# Side-chain changes in a minibinder against a Streptomyces protein

The target was a nuclear transport factor 2 family protein from Streptomyces.

Target sequence: MSHDYQAIVEKFIDVANEADDTRRRALIDALFTEDAEYCDPDAQLVGRDAIDAYLGRLSKNFPPGLSFGLTAKVNGHHDQARFSWQFGRPGAAVAGGTDVIIIEGQRVKRLHAFFN

Starting binder sequence: PSTPLEYILELVREAIRRGVNKEKFLEEVSRIVREGREAGKDVFDIADVVFDYSAEVLLKAVGVDVDDLDEDLKRALWMFSLFLVLKAKRAQ

The predicted pose of the binder on its target:
């Protein structure tokens, strides 16, 4: 099955950058499956509540003007996609990484984040 | 520097130029991360400890008191510390 991989990933970037609790939760409910899994080097999370709490704690601590952004076109096939990102301001990254998502019913079922 | 985090990164570079041993600093960060994980601390609690260590070693070397940083710069130093914790996983 084919998906709009770019649109799904762009919505995740919007989630990662959203510090407002109400807006972020609405984005998460629309984007993630109820039992979605999120994994990075220090977190293995299950469910929207855990993902929301974790990502909210990150975004509320962003220094002004800094955010996540995509660094290349999203690459996907079947029910999976890989995307690369940077954290910083446009043109001046201070961190980066690559994530893989698994898609179920046009929602994110699993996300695996790897830092550079 | 055009962002608080870029400013913090420049302070880190200056601390190293003034004699902070980069390898010893990163070694101690790795120890803090390892101990925190073994104790079951979450990543944010570990980042708080690395933040305190970073302030003591790096800011002190450049004559900056962490209590004199504005909130944006404190958040930037904290984000720097968090990224050190997150990157330490890839060394395993």
């Amino acid at each position: 099955m084919s998906h709009d991989y770019q649109a799904i990933v762009e919505k995740f970037i919007d989630v990662a950058n959203e510090a407002d609790d109400t807006r972020r939760r609405a984005l998460i409910d629309a984007l993630f499956t109820e039992d979605a899994e999120y994994c990075d080097p220090d977190a293995q999370l299950v469910g929207r509540d855990a993902i929301d709490a974790y990502l909210g704690r990150l975004s509320k601590n962003f220094p002004p003007g800094l955010s996540f952004g995509l660094t290349a076109k999203v690459n996907g096939h079947h029910d999976q996609a890989r995307f690369s990102w940077q954290f910083g301001r446009p043109g001046a990254a201070v961190a980066g990484g690559t994530d893989v998502i698994i898609i179920e019913g046009q929602r994110v079922k699993r996300l695996h984040a790897f830092f550079n | 520097p055009s962002t608080p985090l870029e400013y913090i990164l420049e302070l880190v570079r200056e601390a190293i130029r003034r004699g902070v041993n980069k390898e010893k600093f990163l070694e101690e960060v790795s120890r803090i991360v390892r101990e925190g994980r073994e104790a079951g601390k979450d990543v944010f609690d570990i980042a708080d400890v690395v933040f305190d260590y970073s302030a003591e070693v790096l800011l002190k070397a450049v004559g900056v008191d962490v209590d004199d940083l504005d909130e944006d710069l404190k958040r930037a130093l904290w984000m720097f510390s968090l990224f050190l914790v997150l990157k330490a996983k890839r060394a395993q």

All structures and outcomes described here were predicted by computation, and none was measured in an experiment.

## Round 1: D72E

Binder Asp72, in helix 4, lay against target Pro64. Lengthening it to glutamate lowered predicted affinity relative to the starting design. The variant could not be placed reliably on the target. Since the charge was unchanged, side-chain length probably mattered.

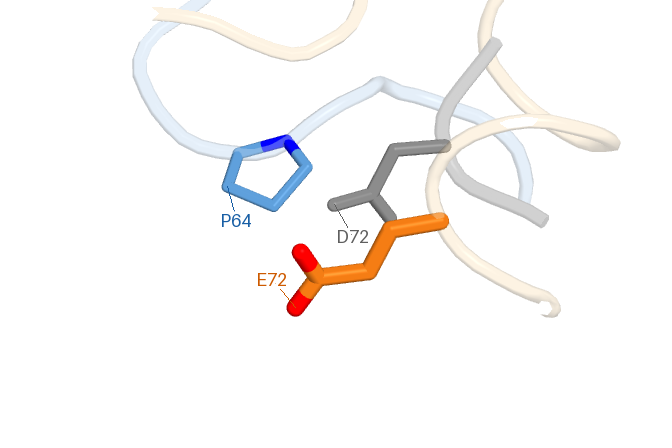
D72E beside target Pro64, with the old side chain gray, the new one orange and the target blue. The close-ups each come from a single predicted structure, whose polar contacts are dashed; a bond that most other predictions lack is treated as absent in the text.

## Round 2: S2E, E6F, F83E

Binder Ser2 and Glu6 grazed target Arg89, while Phe83 in helix 4 rested on target Phe87, Ala95 and Phe115. Together the mutations brought a predicted loss, and no dependable binding geometry emerged. Placing a carboxylate against a nonpolar patch was a plausible cause, though F83E was not tested alone.

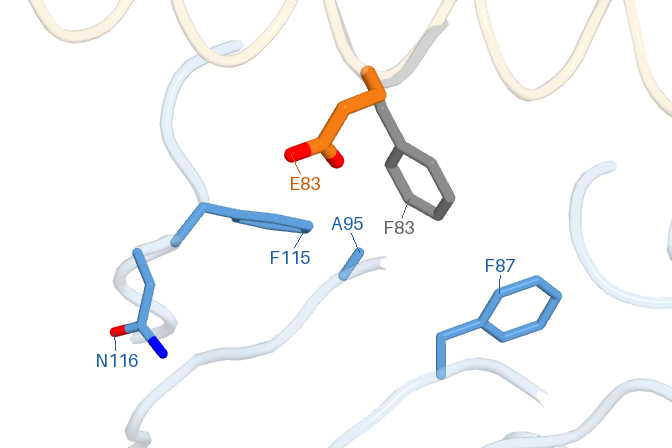
F83E, overlaid on the earlier design's pose, with target Phe87, Ala95 and Phe115.

## Round 3: R37K, L82Q, K89E

Binder Arg37 and Lys89 formed salt bridges with target Asp42, and binder Leu82 brushed target Leu58. The variant underperformed the running best in silico, and its placement was uncertain. Glu89 may have repelled the target's aspartate, but the other mutations could also have contributed.

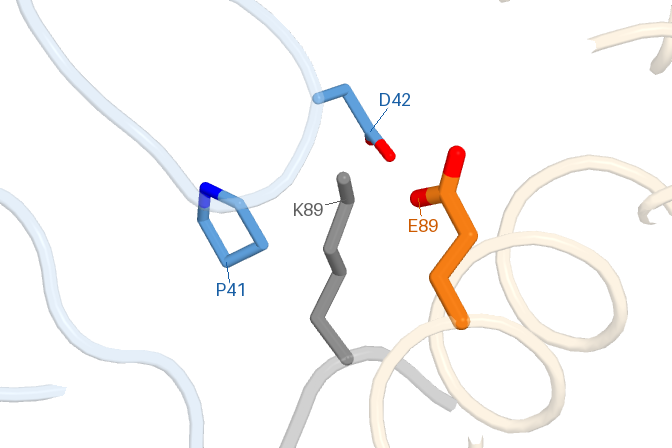
K89E near target Pro41 and Asp42.

## Round 4: M79A

Binder Met79, in helix 4, nestled among target Asn61, Phe62, Pro63 and Phe87. With alanine, predicted affinity was about level, and the starting design remained the running best. No trustworthy complex was obtained, leaving it unclear why losing so much side chain cost so little.

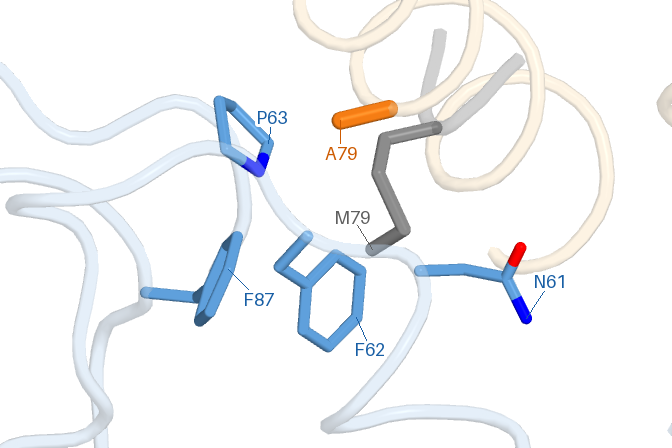
M79A with target Asn61, Phe62, Pro63 and Phe87.

## Round 5: L86N

Further along helix 4, binder Leu86 touched target Asp42 and Phe115. Predicted affinity rose with asparagine, and this variant became the running best.

Asn86 stayed against target Phe115, and binder Phe83 gained contact with target Val94. Binder Thr3, Leu9 and Arg37 lost their respective contacts with target Leu66, Val94 and Asp42. An amide might suit this border between charged and aromatic surface, but the contacts did not clearly explain the gain.

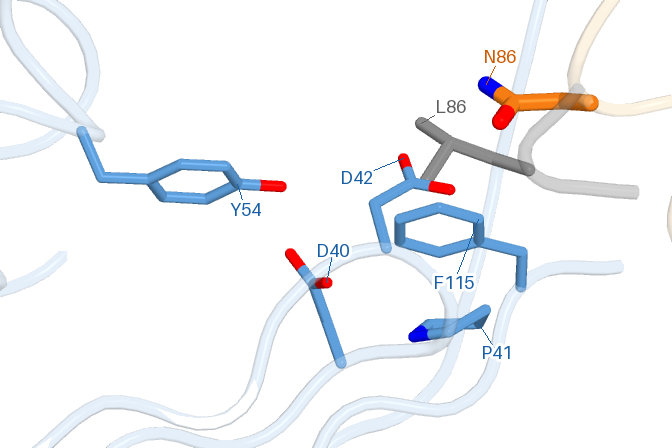
L86N near target Asp42, Tyr54 and Phe115.

## Round 6: N86F

Binder Asn86 leaned on target Phe115. Phenylalanine made no appreciable predicted difference, so asparagine was kept.

The ring also met target Phe115. The salt bridge to target Asp42 passed from binder Lys89 to Arg37, and binder Val43 and Met79 gained contacts, so the changes may have offset one another. Because an aromatic ring matched an amide, polarity alone seemed unlikely to explain the advantage over leucine.

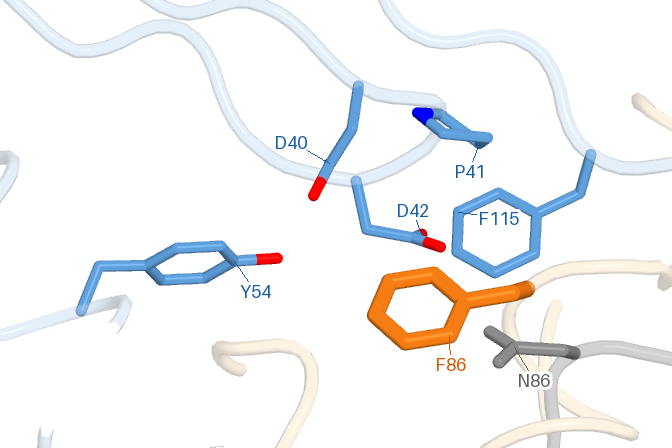
N86F near target Asp42, Tyr54 and Phe115.

## Round 7: P4W

In the running best, Pro4 of helix 1 only skimmed target Pro64. Tryptophan performed about equally in silico and was not carried forward. It lay on target Pro63, and binder Asn86 gained a hydrogen bond to target Asp42, but binder Glu6 lost its salt bridge with target Arg89. The trade was apparently even.

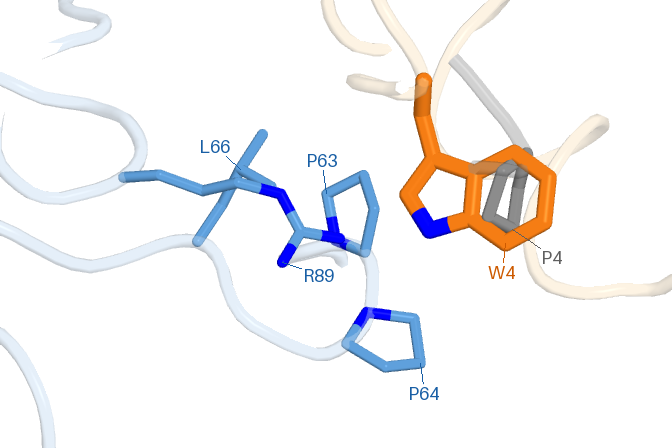
P4W with target Pro63, Pro64, Leu66 and Arg89.

## Round 8: R75S

Binder Arg75 extended from helix 4 to target Asn61. Predicted affinity fell with serine, and the binding geometry was unresolved. Serine was probably too short to reach this part of the target.

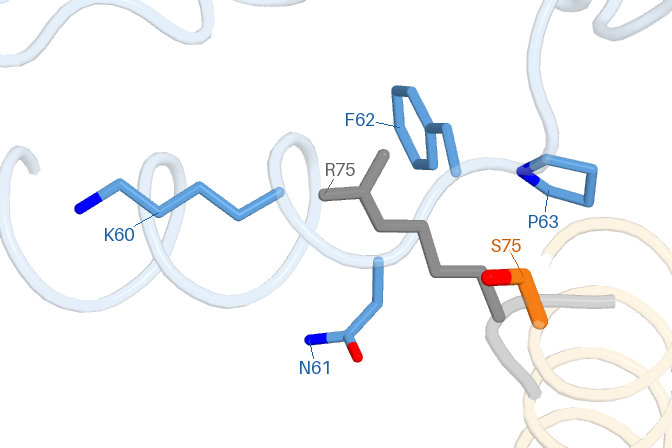
R75S beside target Lys60 through Pro63.

## Round 9: L11K, R75L, K89L

Binder Leu11 had no consistent target contact, and Arg75 touched target Asn61. Binder Lys89 hydrogen-bonded to the backbone of target Pro41 and paired with target Asp42. The combination gave a predicted loss, without a reliable structure. Removing both basic side chains from the interface may have hurt, as may adding a charge to helix 1.

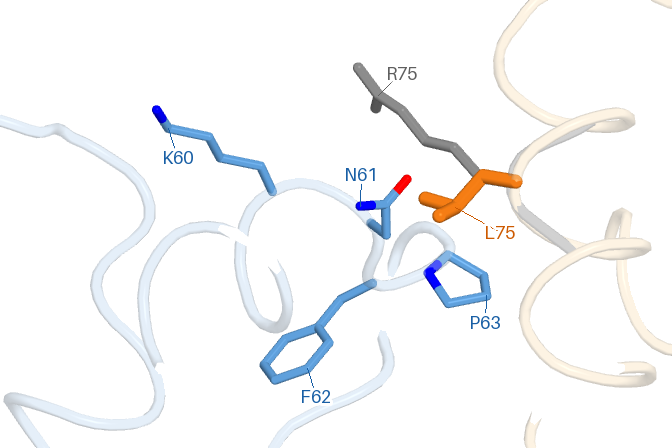
R75L, overlaid on the earlier design's pose, with target Lys60 through Pro63.

## Round 10: L5Y

Binder Leu5, in helix 1, sat against target Leu66 and Val94. Tyrosine produced a large predicted gain and joined Asn86 in the running best.

Tyr5 kept the same partners. Elsewhere, binder Pro4 settled onto target Pro64, binder Met79 met target Phe62, and binder Arg75 hydrogen-bonded to the backbone of target Lys60. The broad ring probably covered the nonpolar patch better and helped seat the binder along the neighbouring target loop.

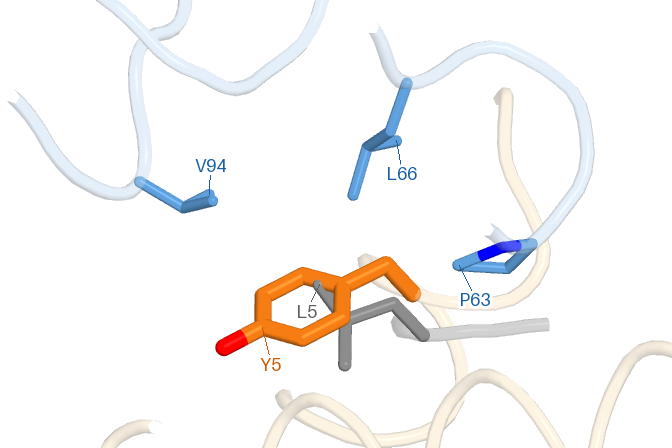
L5Y with target Pro63, Leu66 and Val94.

## Round 11: F44V, R75S, F83V

Binder Phe44, in helix 3, contacted target Tyr54, Arg57 and Leu58. Binder Arg75 ran along target Lys60 through Pro63, and Phe83 covered target Phe87, Val94 and Ala95. Shrinking all three lowered predicted affinity.

Val44 retained only target Arg57, Ser75 only target Pro63, and Val83 hardly reached target Val94. The lost packing likely outweighed a new salt bridge between binder Asp45 and target Arg57.

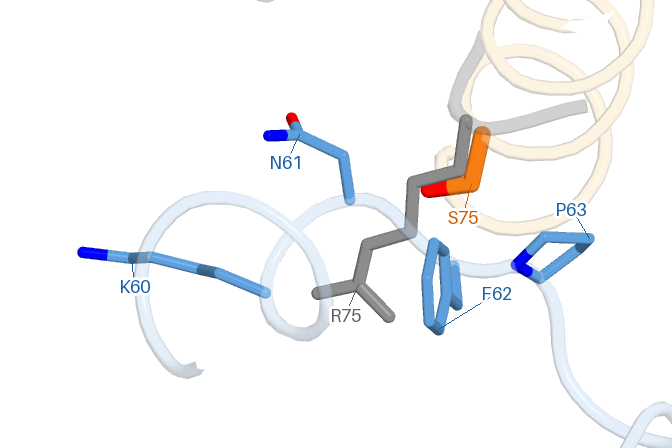
R75S with target Lys60, Asn61, Phe62 and Pro63.

## Round 12: Y5F, R75E, L82F

Binder Tyr5 covered target Leu66 and Val94, Arg75 bonded to the backbone of target Lys60, and Leu82 lightly touched target Leu58. Predicted affinity fell steeply, and no convincing complex emerged. Glutamate cannot ordinarily donate a hydrogen bond to a backbone carbonyl, which offered one explanation. The value of the tyrosine hydroxyl could not be judged separately.

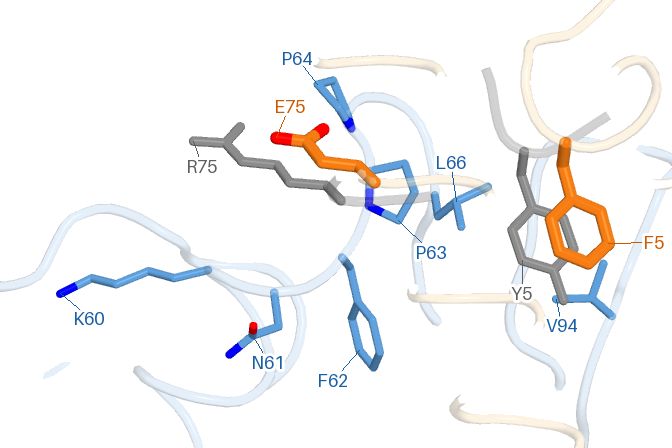
R75E and Y5F with target Lys60 through Pro64, Leu66 and Val94.

## Round 13: A76V

Binder Ala76, in helix 4, faced target Pro63 at contact distance. Valine underperformed by a wide margin in silico. It still touched the proline, but binder Pro4 and Met79 left target Pro64 and Asn61, respectively, and binder Arg75 lost its hydrogen bond to target Lys60. The branched side chain probably wedged the surfaces apart.

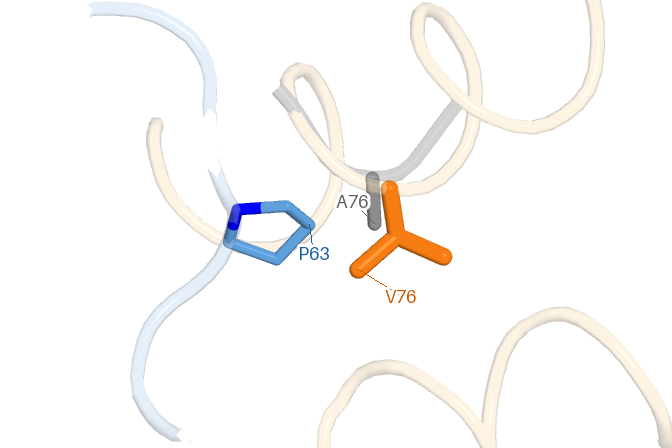
A76V beside target Pro63.

## Round 14: V43N

Binder Val43, in helix 3, rested against target Asp42. Asparagine caused a large predicted loss.

Asn43 nevertheless hydrogen-bonded to that aspartate, and binder Tyr5 and Asp45 gained contacts, while binder Arg90 lost its packing against target Asn116. These changes did not readily explain the result. Stripping water from the amide may have cost more than its hydrogen bond returned.

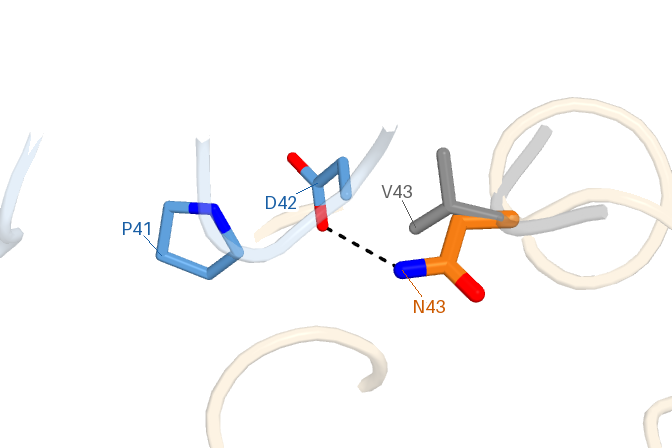
V43N near target Pro41 and Asp42.

## Round 15: R75W, M79Y, K89R

Binder Arg75 and Met79 both lay along target Asn61, Phe62 and Pro63, while Lys89 engaged target Pro41 and Asp42. The variant fell far below the running best in predicted affinity, and its orientation was uncertain. Two bulky rings a helical turn apart may have crowded the target loop, although neither was tested alone.

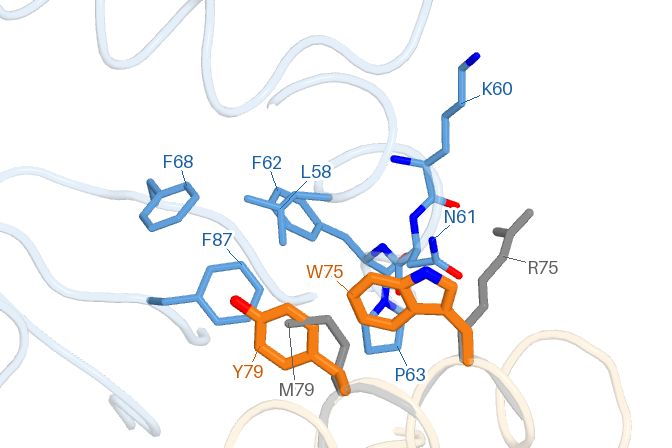
R75W and M79Y, overlaid on the earlier design's pose, with target Lys60 through Pro63 and Phe87.

## Round 16: E6I

Binder Glu6, in helix 1, formed a salt bridge with target Arg89. A large predicted loss followed its replacement. Ile6 scarcely reached the arginine, and binder Arg75 and Arg90 lost packing against target Pro63 and Asn116, respectively. The charge pair likely helped anchor this end of the binder.

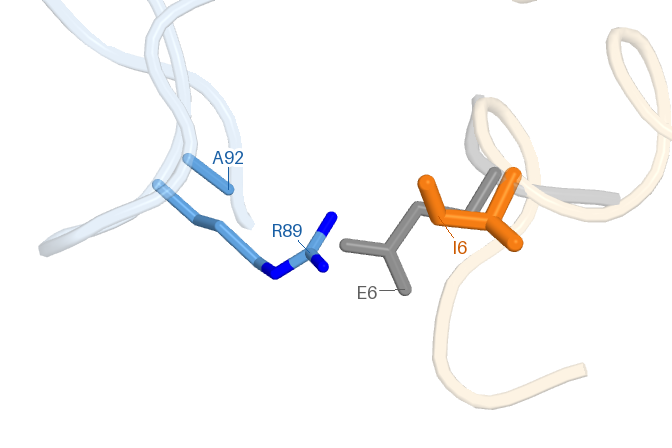
E6I with target Arg89 and Ala92.

## Round 17: R75K, F83L, K89I

Binder Arg75 engaged target Lys60 through Pro63, Phe83 lay on target Phe87, Val94 and Ala95, and Lys89 made polar contacts with target Pro41 and Asp42. The variant outperformed the running best in silico and replaced it.

Lys75 preserved the arginine's contacts, Leu83 kept only target Val94, and Ile89 lay against target Pro41 and Asp42. Binder Asn86 gained a hydrogen bond to target Asp42, and binder Tyr5 reached target Pro63. Losses included the salt bridge from the binder's own Asp42 to target Arg57. Helix 4 may have settled more favorably, but no single mutation could be credited.

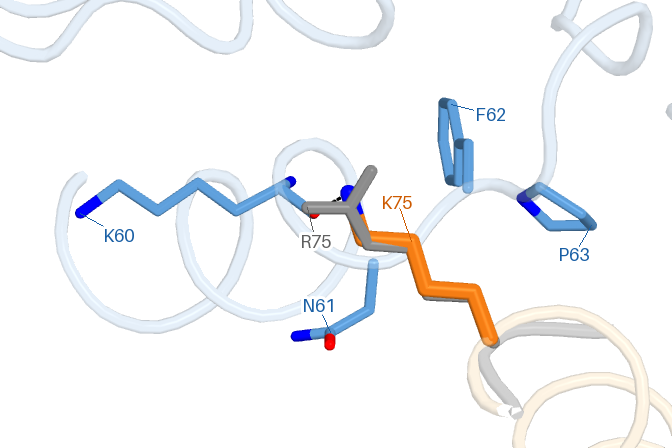
R75K beside target Lys60 through Pro63.

## The final design

The round 17 variant was the best overall. It carried L5Y, R75K, F83L, L86N and K89I, and its predicted affinity was far above that of the start.

Final binder sequence: PSTPYEYILELVREAIRRGVNKEKFLEEVSRIVREGREAGKDVFDIADVVFDYSAEVLLKAVGVDVDDLDEDLKKALWMFSLLLVNKAIRAQ

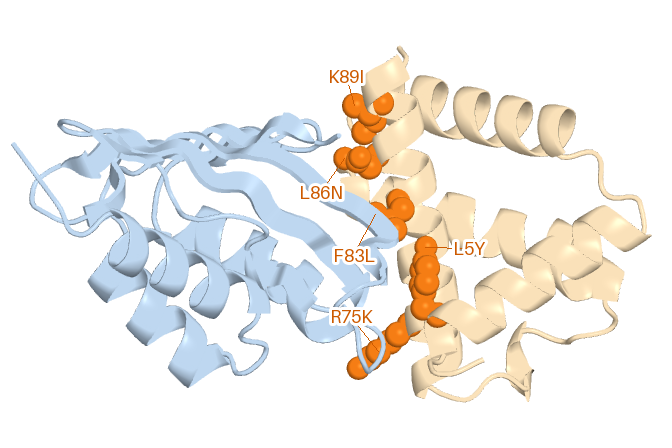
The final complex, with the target pale blue, the binder pale orange and side chains that differ from the start as orange spheres.

## What the predictions favored

The predictions favored a close fit along target Lys60 through Leu66. On the binder, this meant tyrosine at position 5, aspartate over glutamate at 72, a small alanine at 76, and a long basic side chain at 75 able to reach the target backbone. Binder Met79 also lay there, although alanine had performed similarly in the starting design.

Elsewhere, they favored binder Glu6 opposite target Arg89, Val43 against target Asp42, and asparagine or phenylalanine over leucine at 86. Support for binder Phe44, Leu83 and Ile89 as nonpolar contacts came only from combined mutations.

The clearest changes to avoid in the binder were added bulk at 76, a polar amide at 43, loss of the acid at 6 and shortening to serine at 75. Acids at 75, 83 or 89, and paired aromatic rings at 75 and 79, appeared only in combinations with predicted losses.